# Side-chain swaps in a minibinder against TonB

The target is the energy transducer TonB from an unclassified Hymenobacter, possibly just one domain of it.

Target sequence: MLQRYDYDKQKLLYFRPGPDITCHAEVSPGKWSYVHPDQPPLFVGGDATLSQYTTQLNYPQAAISRNIQGKVVVGFLIDTLGHTSNHHLVQRIGGGCDEEALRVAQLVPNQWIPARVGHRAVPVEYELPLNFRLAQP

Starting minibinder: SMSKKEIKKTLKKLEKFVDKLIKKGDYGEEDVYFALQILMGIVVDKNLTKKDKKQIKKILKKIEKLVKKGKKIKDYKKDWFNDIIRVLEKQL

Co-folded model of the target and the binder:
Amino acid sequence: MLQRYDYDKQKLLYFRPGPDITCHAEVSPGKWSYVHPDQPPLFVGGDATLSQYTTQLNYPQAAISRNIQGKVVVGFLIDTLGHTSNHHLVQRIGGGCDEEALRVAQLVPNQWIPARVGHRAVPVEYELPLNFRLAQP
Amino acid sequence: SMSKKEIKKTLKKLEKFVDKLIKKGDYGEEDVYFALQILMGIVVDKNLTKKDKKQIKKILKKIEKLVKKGKKIKDYKKDWFNDIIRVLEKQL
């Protein structure tokens, strides 16, 4: 892994936040809007590290028995210090999956780089999808 | 995940790289980001030892100097890099 970035600085730039990311951010007290932040919220270690937590779902037996599958979406606030709070369900599928998704989302460590617009750190709403898929024969 | 040997080797090479930048004084945002991205990947590794953590703290202090003295770094990017440093320090 490290040997590749020593010879090709361009690969490290793939991790660089892109200008196309739109965030729902508190741009002034009490005022929320969708913006392209100069620094989007980033999880330390990137998407690969984040997925190590979101793939550790305990599939509820009730959901297995009823063949319930799909995406649960958990929303939460990432504040100006990168701390998360206000975890809530945005999209549900039932069968106990929603509660498990909420549990797993809250296990994600407080390892976020806060979002910034210019010099100002801004709180953002983040939506984390958790997929429930049963093995196919 | 990196082996313990790979982590130690990576941190040694990274410190030499940062030391060279400090000595030359000719560096930009890409050099600082390069160093920080390496640390962002390592700091979450399960094989990270207490000795490695101390070395990372040492390297982060050096990178903080690079950010502060960086003539080719835009001021708002300095805030961005300082956020990364602060969050990485909290992981240690």

All structures and effects described here come from computational predictions of the binding interface, not from measurements.

## The binder's fourth and second helices

The first variant puts glutamine in place of the binder's Asp83, in helix 4. Each variant is compared with the reference, the best design so far. For now that is the starting design, which the prediction cannot place reliably on the target, so its contacts are unknown. Swapping in glutamine is predicted to leave a weaker binder. The placement stays uncertain, so no contact explains the loss.

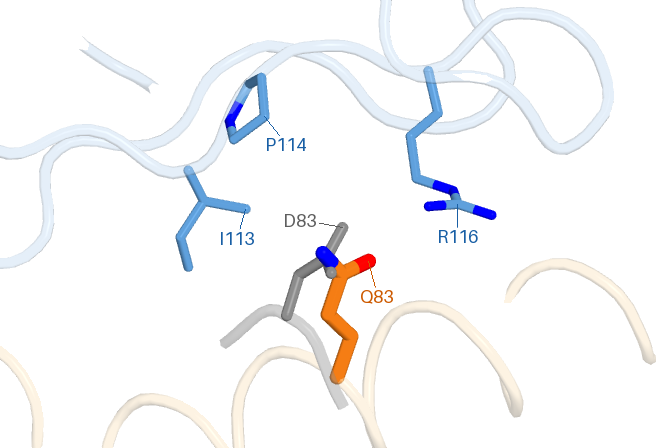
Glutamine in place of Asp83, with the old side chain gray, the new one orange, and target Ile113, Pro114 and Arg116 blue. Here and below, any dashes link polar atoms that lie close in one sampled model; the discussion ignores those that don't recur across predictions.

Next comes aspartate in place of the binder's Tyr76, earlier in the same helix. With this swap, the modelled complex seems about as tightly bound. Neither version docks convincingly, so the tie says little about the position, and the reference stays.

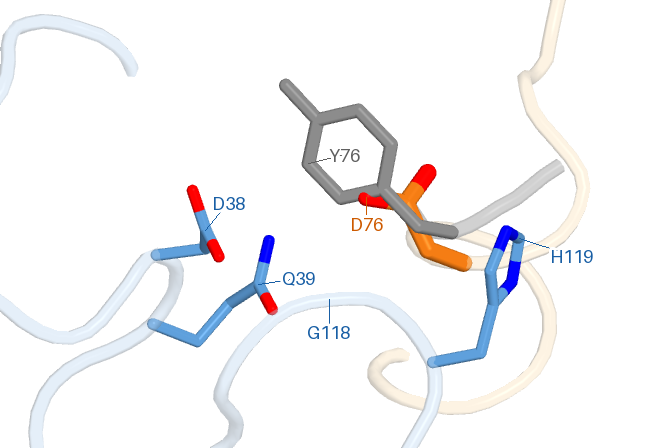
Aspartate in place of Tyr76, with target Asp38, Gln39, Gly118 and His119.

Swap in arginine in place of the binder's Val87, also in helix 4, and the design ends up a weaker predicted binder. A small, nonpolar side chain has become long and charged, but there is no dependable structure to show why that matters.

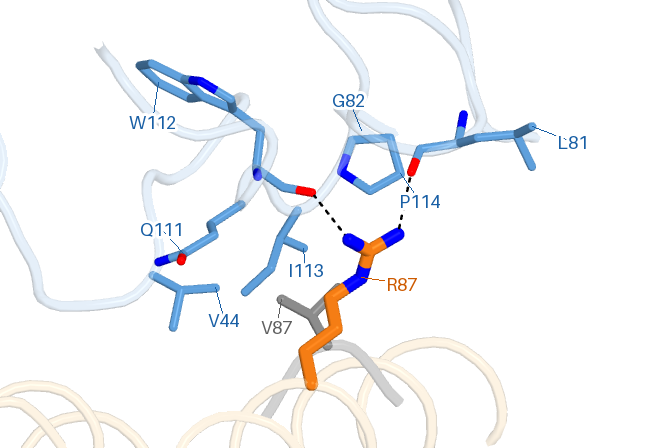
Arginine in place of Val87, with target residues including Trp112, Ile113 and Pro114.

In helix 2, a variant carries tyrosine in place of the binder's Ile38. The prediction for this swap is affinity-neutral. The larger aromatic side chain leaves the docking unresolved and is not kept.

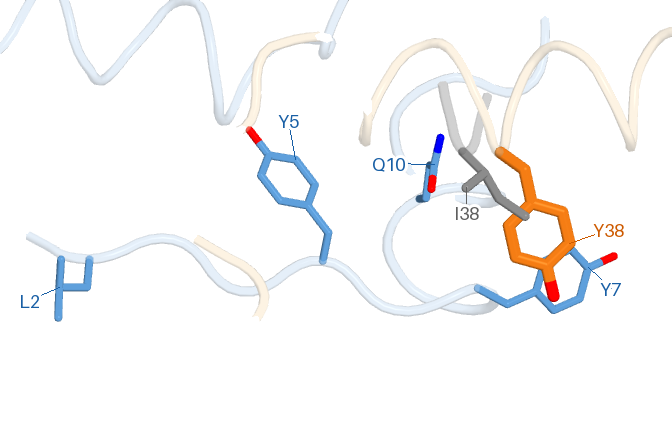
Tyrosine in place of Ile38, with target Leu2, Tyr5, Tyr7 and Gln10.

Back in helix 4, histidine goes in place of the binder's Asp83. This variant is expected to bind the target worse, and again has no reliable placement. Both replacements tried here remove a negative charge, which hints that the charge is useful.

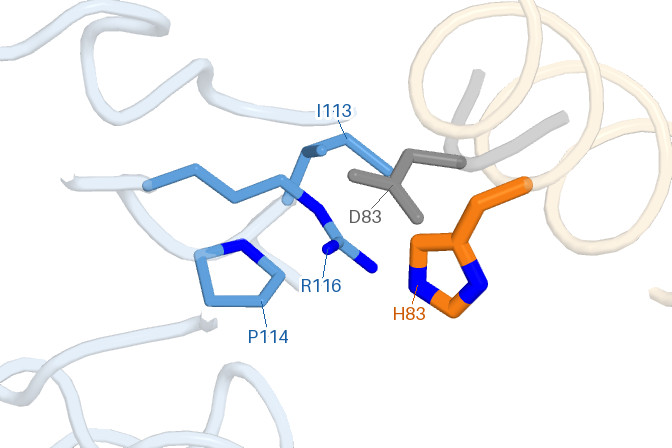
Histidine in place of Asp83, with target Ile113, Pro114 and Arg116.

The next swap is lysine in place of the binder's Met40, in helix 2. Swapping in lysine should, by prediction, leave a weaker binder. The position may prefer an uncharged, hydrophobic chain, though the complex is too uncertain to confirm this.

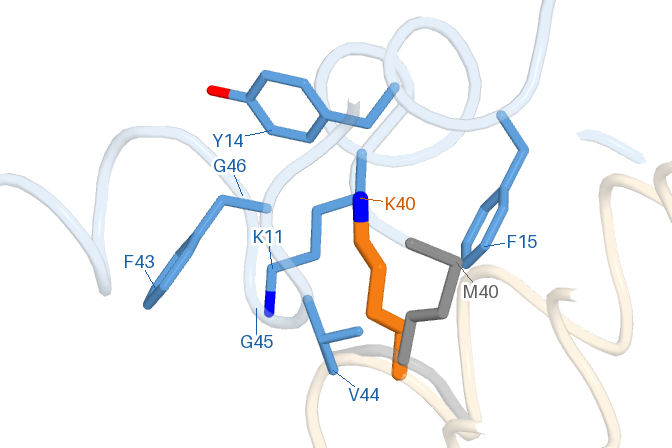
Lysine in place of Met40, with target residues including Phe15, Val44 and Gly45.

With serine in place of the binder's Val87, the computed complex seems more loosely bound. Its geometry is still unsettled. A large polar residue and a small one have both lost to valine, suggesting a need for nonpolar surface here.

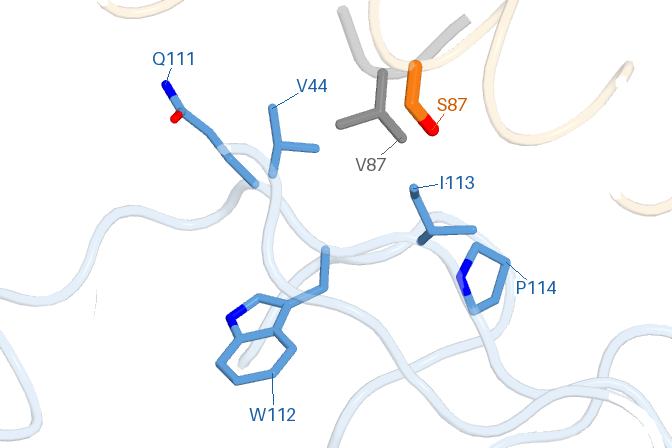
Serine in place of Val87, with target Val44, Gln111, Trp112, Ile113 and Pro114.

## Binder positions 80 to 87

The next variant has tryptophan in place of the binder's Ile84, whose partners in the reference are unknown. Swap it in and the design ends up a stronger predicted binder, now with a credible docked structure. Trp84 lies against target Leu42 and Ile113 and hydrogen-bonds to target Gln39. Its indole ring offers both a broad nonpolar face and an NH donor, which probably suits this mixed patch. The variant becomes the reference.

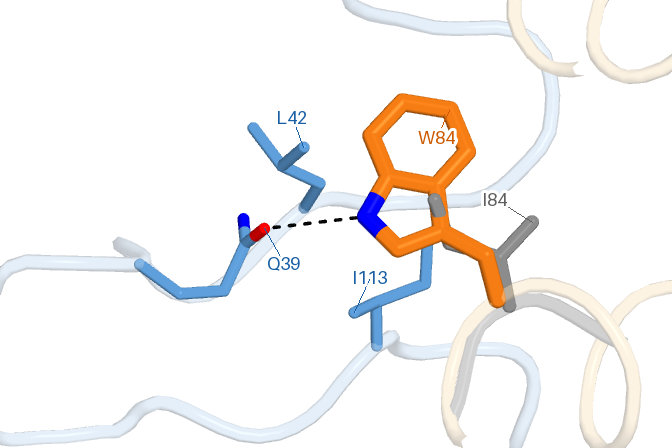
Tryptophan in place of Ile84, with target Gln39, Leu42 and Ile113.

One turn away, histidine goes in place of the binder's Trp80, which rests against target Asp38, Gln39 and Arg116 and hydrogen-bonds to the backbone of target Gly118. The swap is predicted to be affinity-enhancing. His80 keeps all the same contacts, so they do not explain the gain. Perhaps a smaller, more polar ring is more comfortable among these polar neighbors. His80 joins Trp84 in the reference.

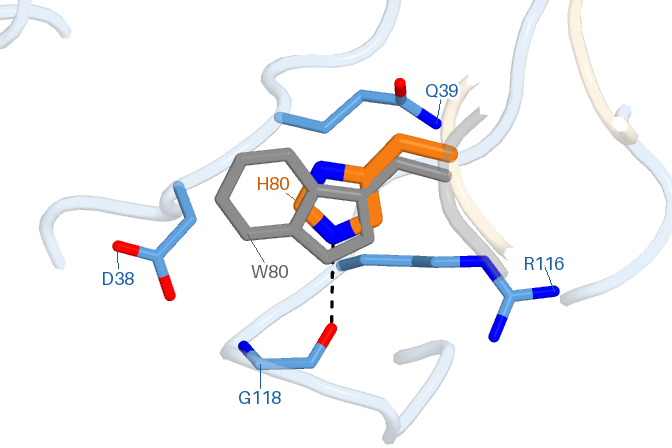
Histidine in place of Trp80, with target Asp38, Gln39, Arg116 and Gly118.

Now consider phenylalanine in place of the binder's Arg86, which touches target Leu81 and hydrogen-bonds to its backbone. In the model, this variant binds the target worse. Phe86 finds no lasting contact, and the binder's Lys90 also loses its hydrogen bond to target His83. The likely lesson is that a nearby leucine does not make a site hydrophobic: this one seems to need a donor for the backbone, which phenylalanine's side chain lacks.

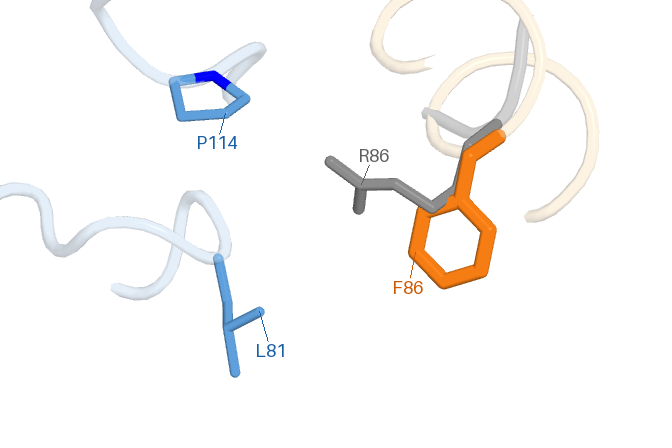
Phenylalanine in place of Arg86, with target Leu81 and Pro114.

Next is leucine in place of the binder's Val87, which sits against target Trp112 and Ile113. Swapping in leucine leaves a far weaker predicted binder that can no longer be placed reliably. Nonpolar character alone is evidently not enough. Taken with arginine and serine, this suggests a snug site that fits valine's short, branched shape.

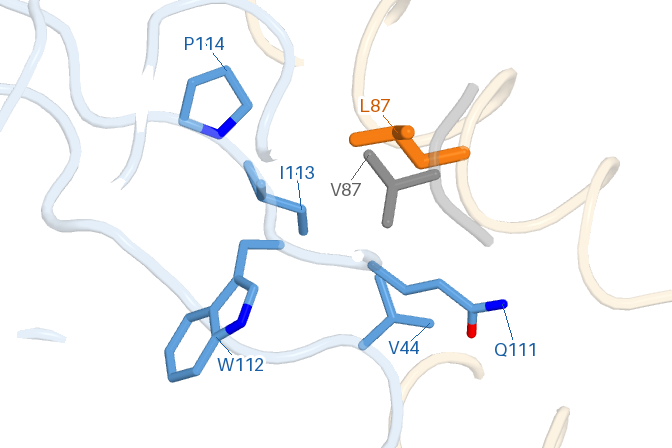
Leucine in place of Val87, with target Val44, Gln111, Trp112, Ile113 and Pro114.

## Binder positions 76 and 10

Aspartate in place of the binder's Tyr76 returns, now in a reference where the tyrosine leans on target Gly118 and His119. With this swap, the modelled complex seems far more loosely bound, and its docking becomes uncertain. The ring probably provides contact that a short carboxylate cannot. The earlier tie may simply mean that the starting design had no settled interface to lose.

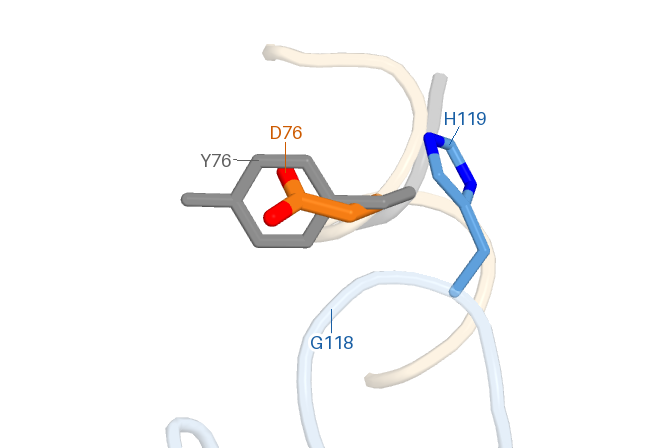
Aspartate in place of Tyr76, with target Gly118 and His119.

In helix 1, leucine goes in place of the binder's Thr10, which has no consistent target partner. Swap it in and the design is expected to bind much like the reference. Leu10 reaches target Tyr7 and Leu12, and the binder's Glu30 gains contact with target Arg16. Added contacts do not guarantee a better prediction, and Thr10 stays.

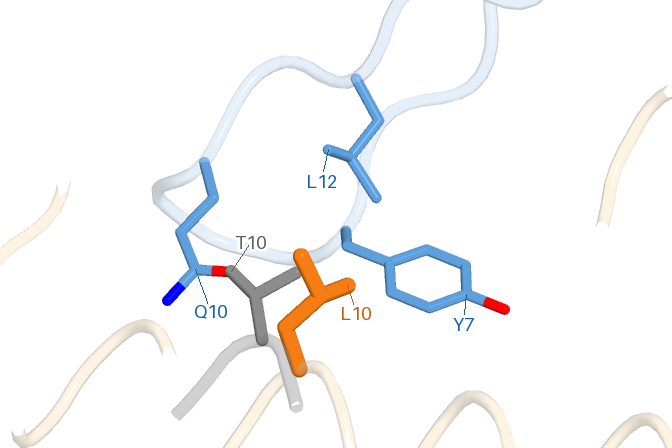
Leucine in place of Thr10, with target Tyr7, Gln10 and Leu12.

Another variant puts leucine in place of the binder's Tyr76, the ring beside target Gly118 and His119. The computed effect is affinity-reducing, though less so than with aspartate. Leu76 touches the same two residues. It may supply some of tyrosine's bulk without matching the way a flat ring lies along this loop.

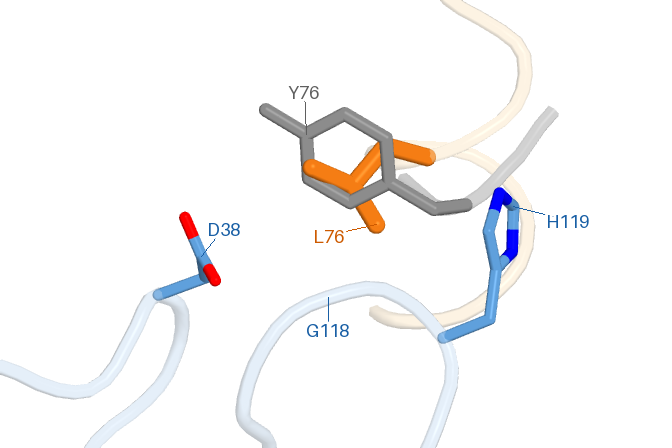
Leucine in place of Tyr76, with target Asp38, Gly118 and His119.

## Helix 2 and the target's N-terminal stretch

Here glutamate goes in place of the binder's Gln37, which contacts target Tyr14 and Phe15 and hydrogen-bonds to the Phe15 backbone. This variant is predicted to bind the target better. Glu37 gives up that hydrogen bond and the Tyr14 contact, but forms salt bridges with target Arg4 and Arg16 while lying against Phe15 and Arg16. The two side chains are nearly the same size, so the gain most likely comes from setting a negative charge by two positive ones. Glu37 is carried into the reference.

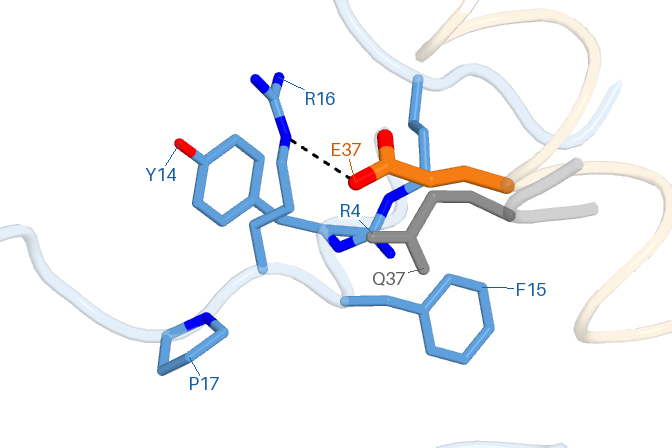
Glutamate in place of Gln37, with target Arg4, Tyr14, Phe15, Arg16 and Pro17.

A turn further along, glutamate goes in place of the binder's Gly41, which only grazes target Phe15. Swapping it in leaves an about equally good binder in the prediction. Glu41 makes fuller contact with Phe15, but the binder's Met40 loses touch with target Leu42, and its Asp83 no longer rests against target Arg116. Gain and losses may cancel, and Gly41 stays.

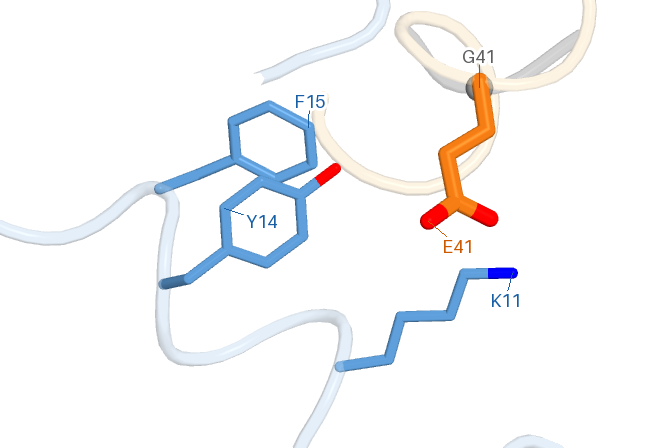
Glutamate in place of Gly41, with target Lys11, Tyr14 and Phe15.

## The target loop around His119

Aspartate in place of the binder's Tyr76 is tried on this reference too, where the ring touches target Asp38, Gly118 and His119. With the swap, the predicted complex seems far more loosely bound. Asp76 keeps only His119. The binder's His80 also loses its contacts with target Asp38 and Arg116 and its hydrogen bond to the Gly118 backbone. Tyr76 therefore appears to steady its neighbor, and a negative charge near target Asp38 may add repulsion.

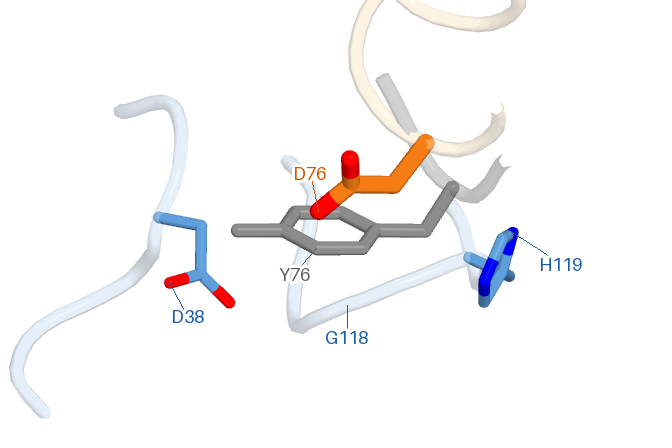
Aspartate in place of Tyr76, with target Asp38, Gly118 and His119.

## What this target wants from a binder

The best design carries Trp84, His80 and Glu37. It is predicted to bind far better than the starting design, with a confidently modelled interface.

Final minibinder: SMSKKEIKKTLKKLEKFVDKLIKKGDYGEEDVYFALEILMGIVVDKNLTKKDKKQIKKILKKIEKLVKKGKKIKDYKKDHFNDWIRVLEKQL

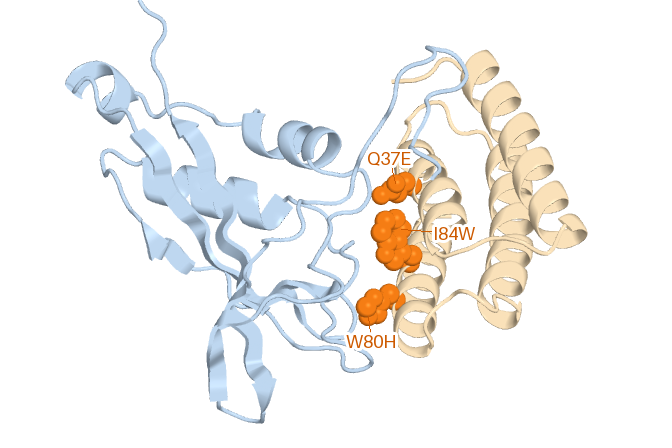
The whole final complex, with the target pale blue, the binder pale orange, and side chains that differ from the start as orange spheres.

The predictions favor a binder whose helices 4 and 2 engage mostly target loops. On helix 4, they favor tyrosine at 76 and histidine at 80 by the target's Gly118 loop, tryptophan at 84 against target Gln39, Leu42 and Ile113, and compact valine at 87 against target Trp112 and Ile113. Binder position 86 suits a hydrogen-bond donor for the target's Leu81 backbone. Binder position 83 suits an acid: the final model shows Asp83 in a salt bridge with target Arg116, a plausible reason for the early losses there.

On helix 2, they favor glutamate at 37, paired with target Arg4 and Arg16, and hydrophobic methionine at 40, against target Phe15, Leu42, Val44 and Gly45. The swaps tried at binder positions 10, 38 and 41 bring no predicted gain, though 38 was tested only before the docking settled.

The predictions argue against removing the binder's ring at 76, its charge at 83 or its donor at 86, against lysine at 40, and against a larger or more polar side chain at 87.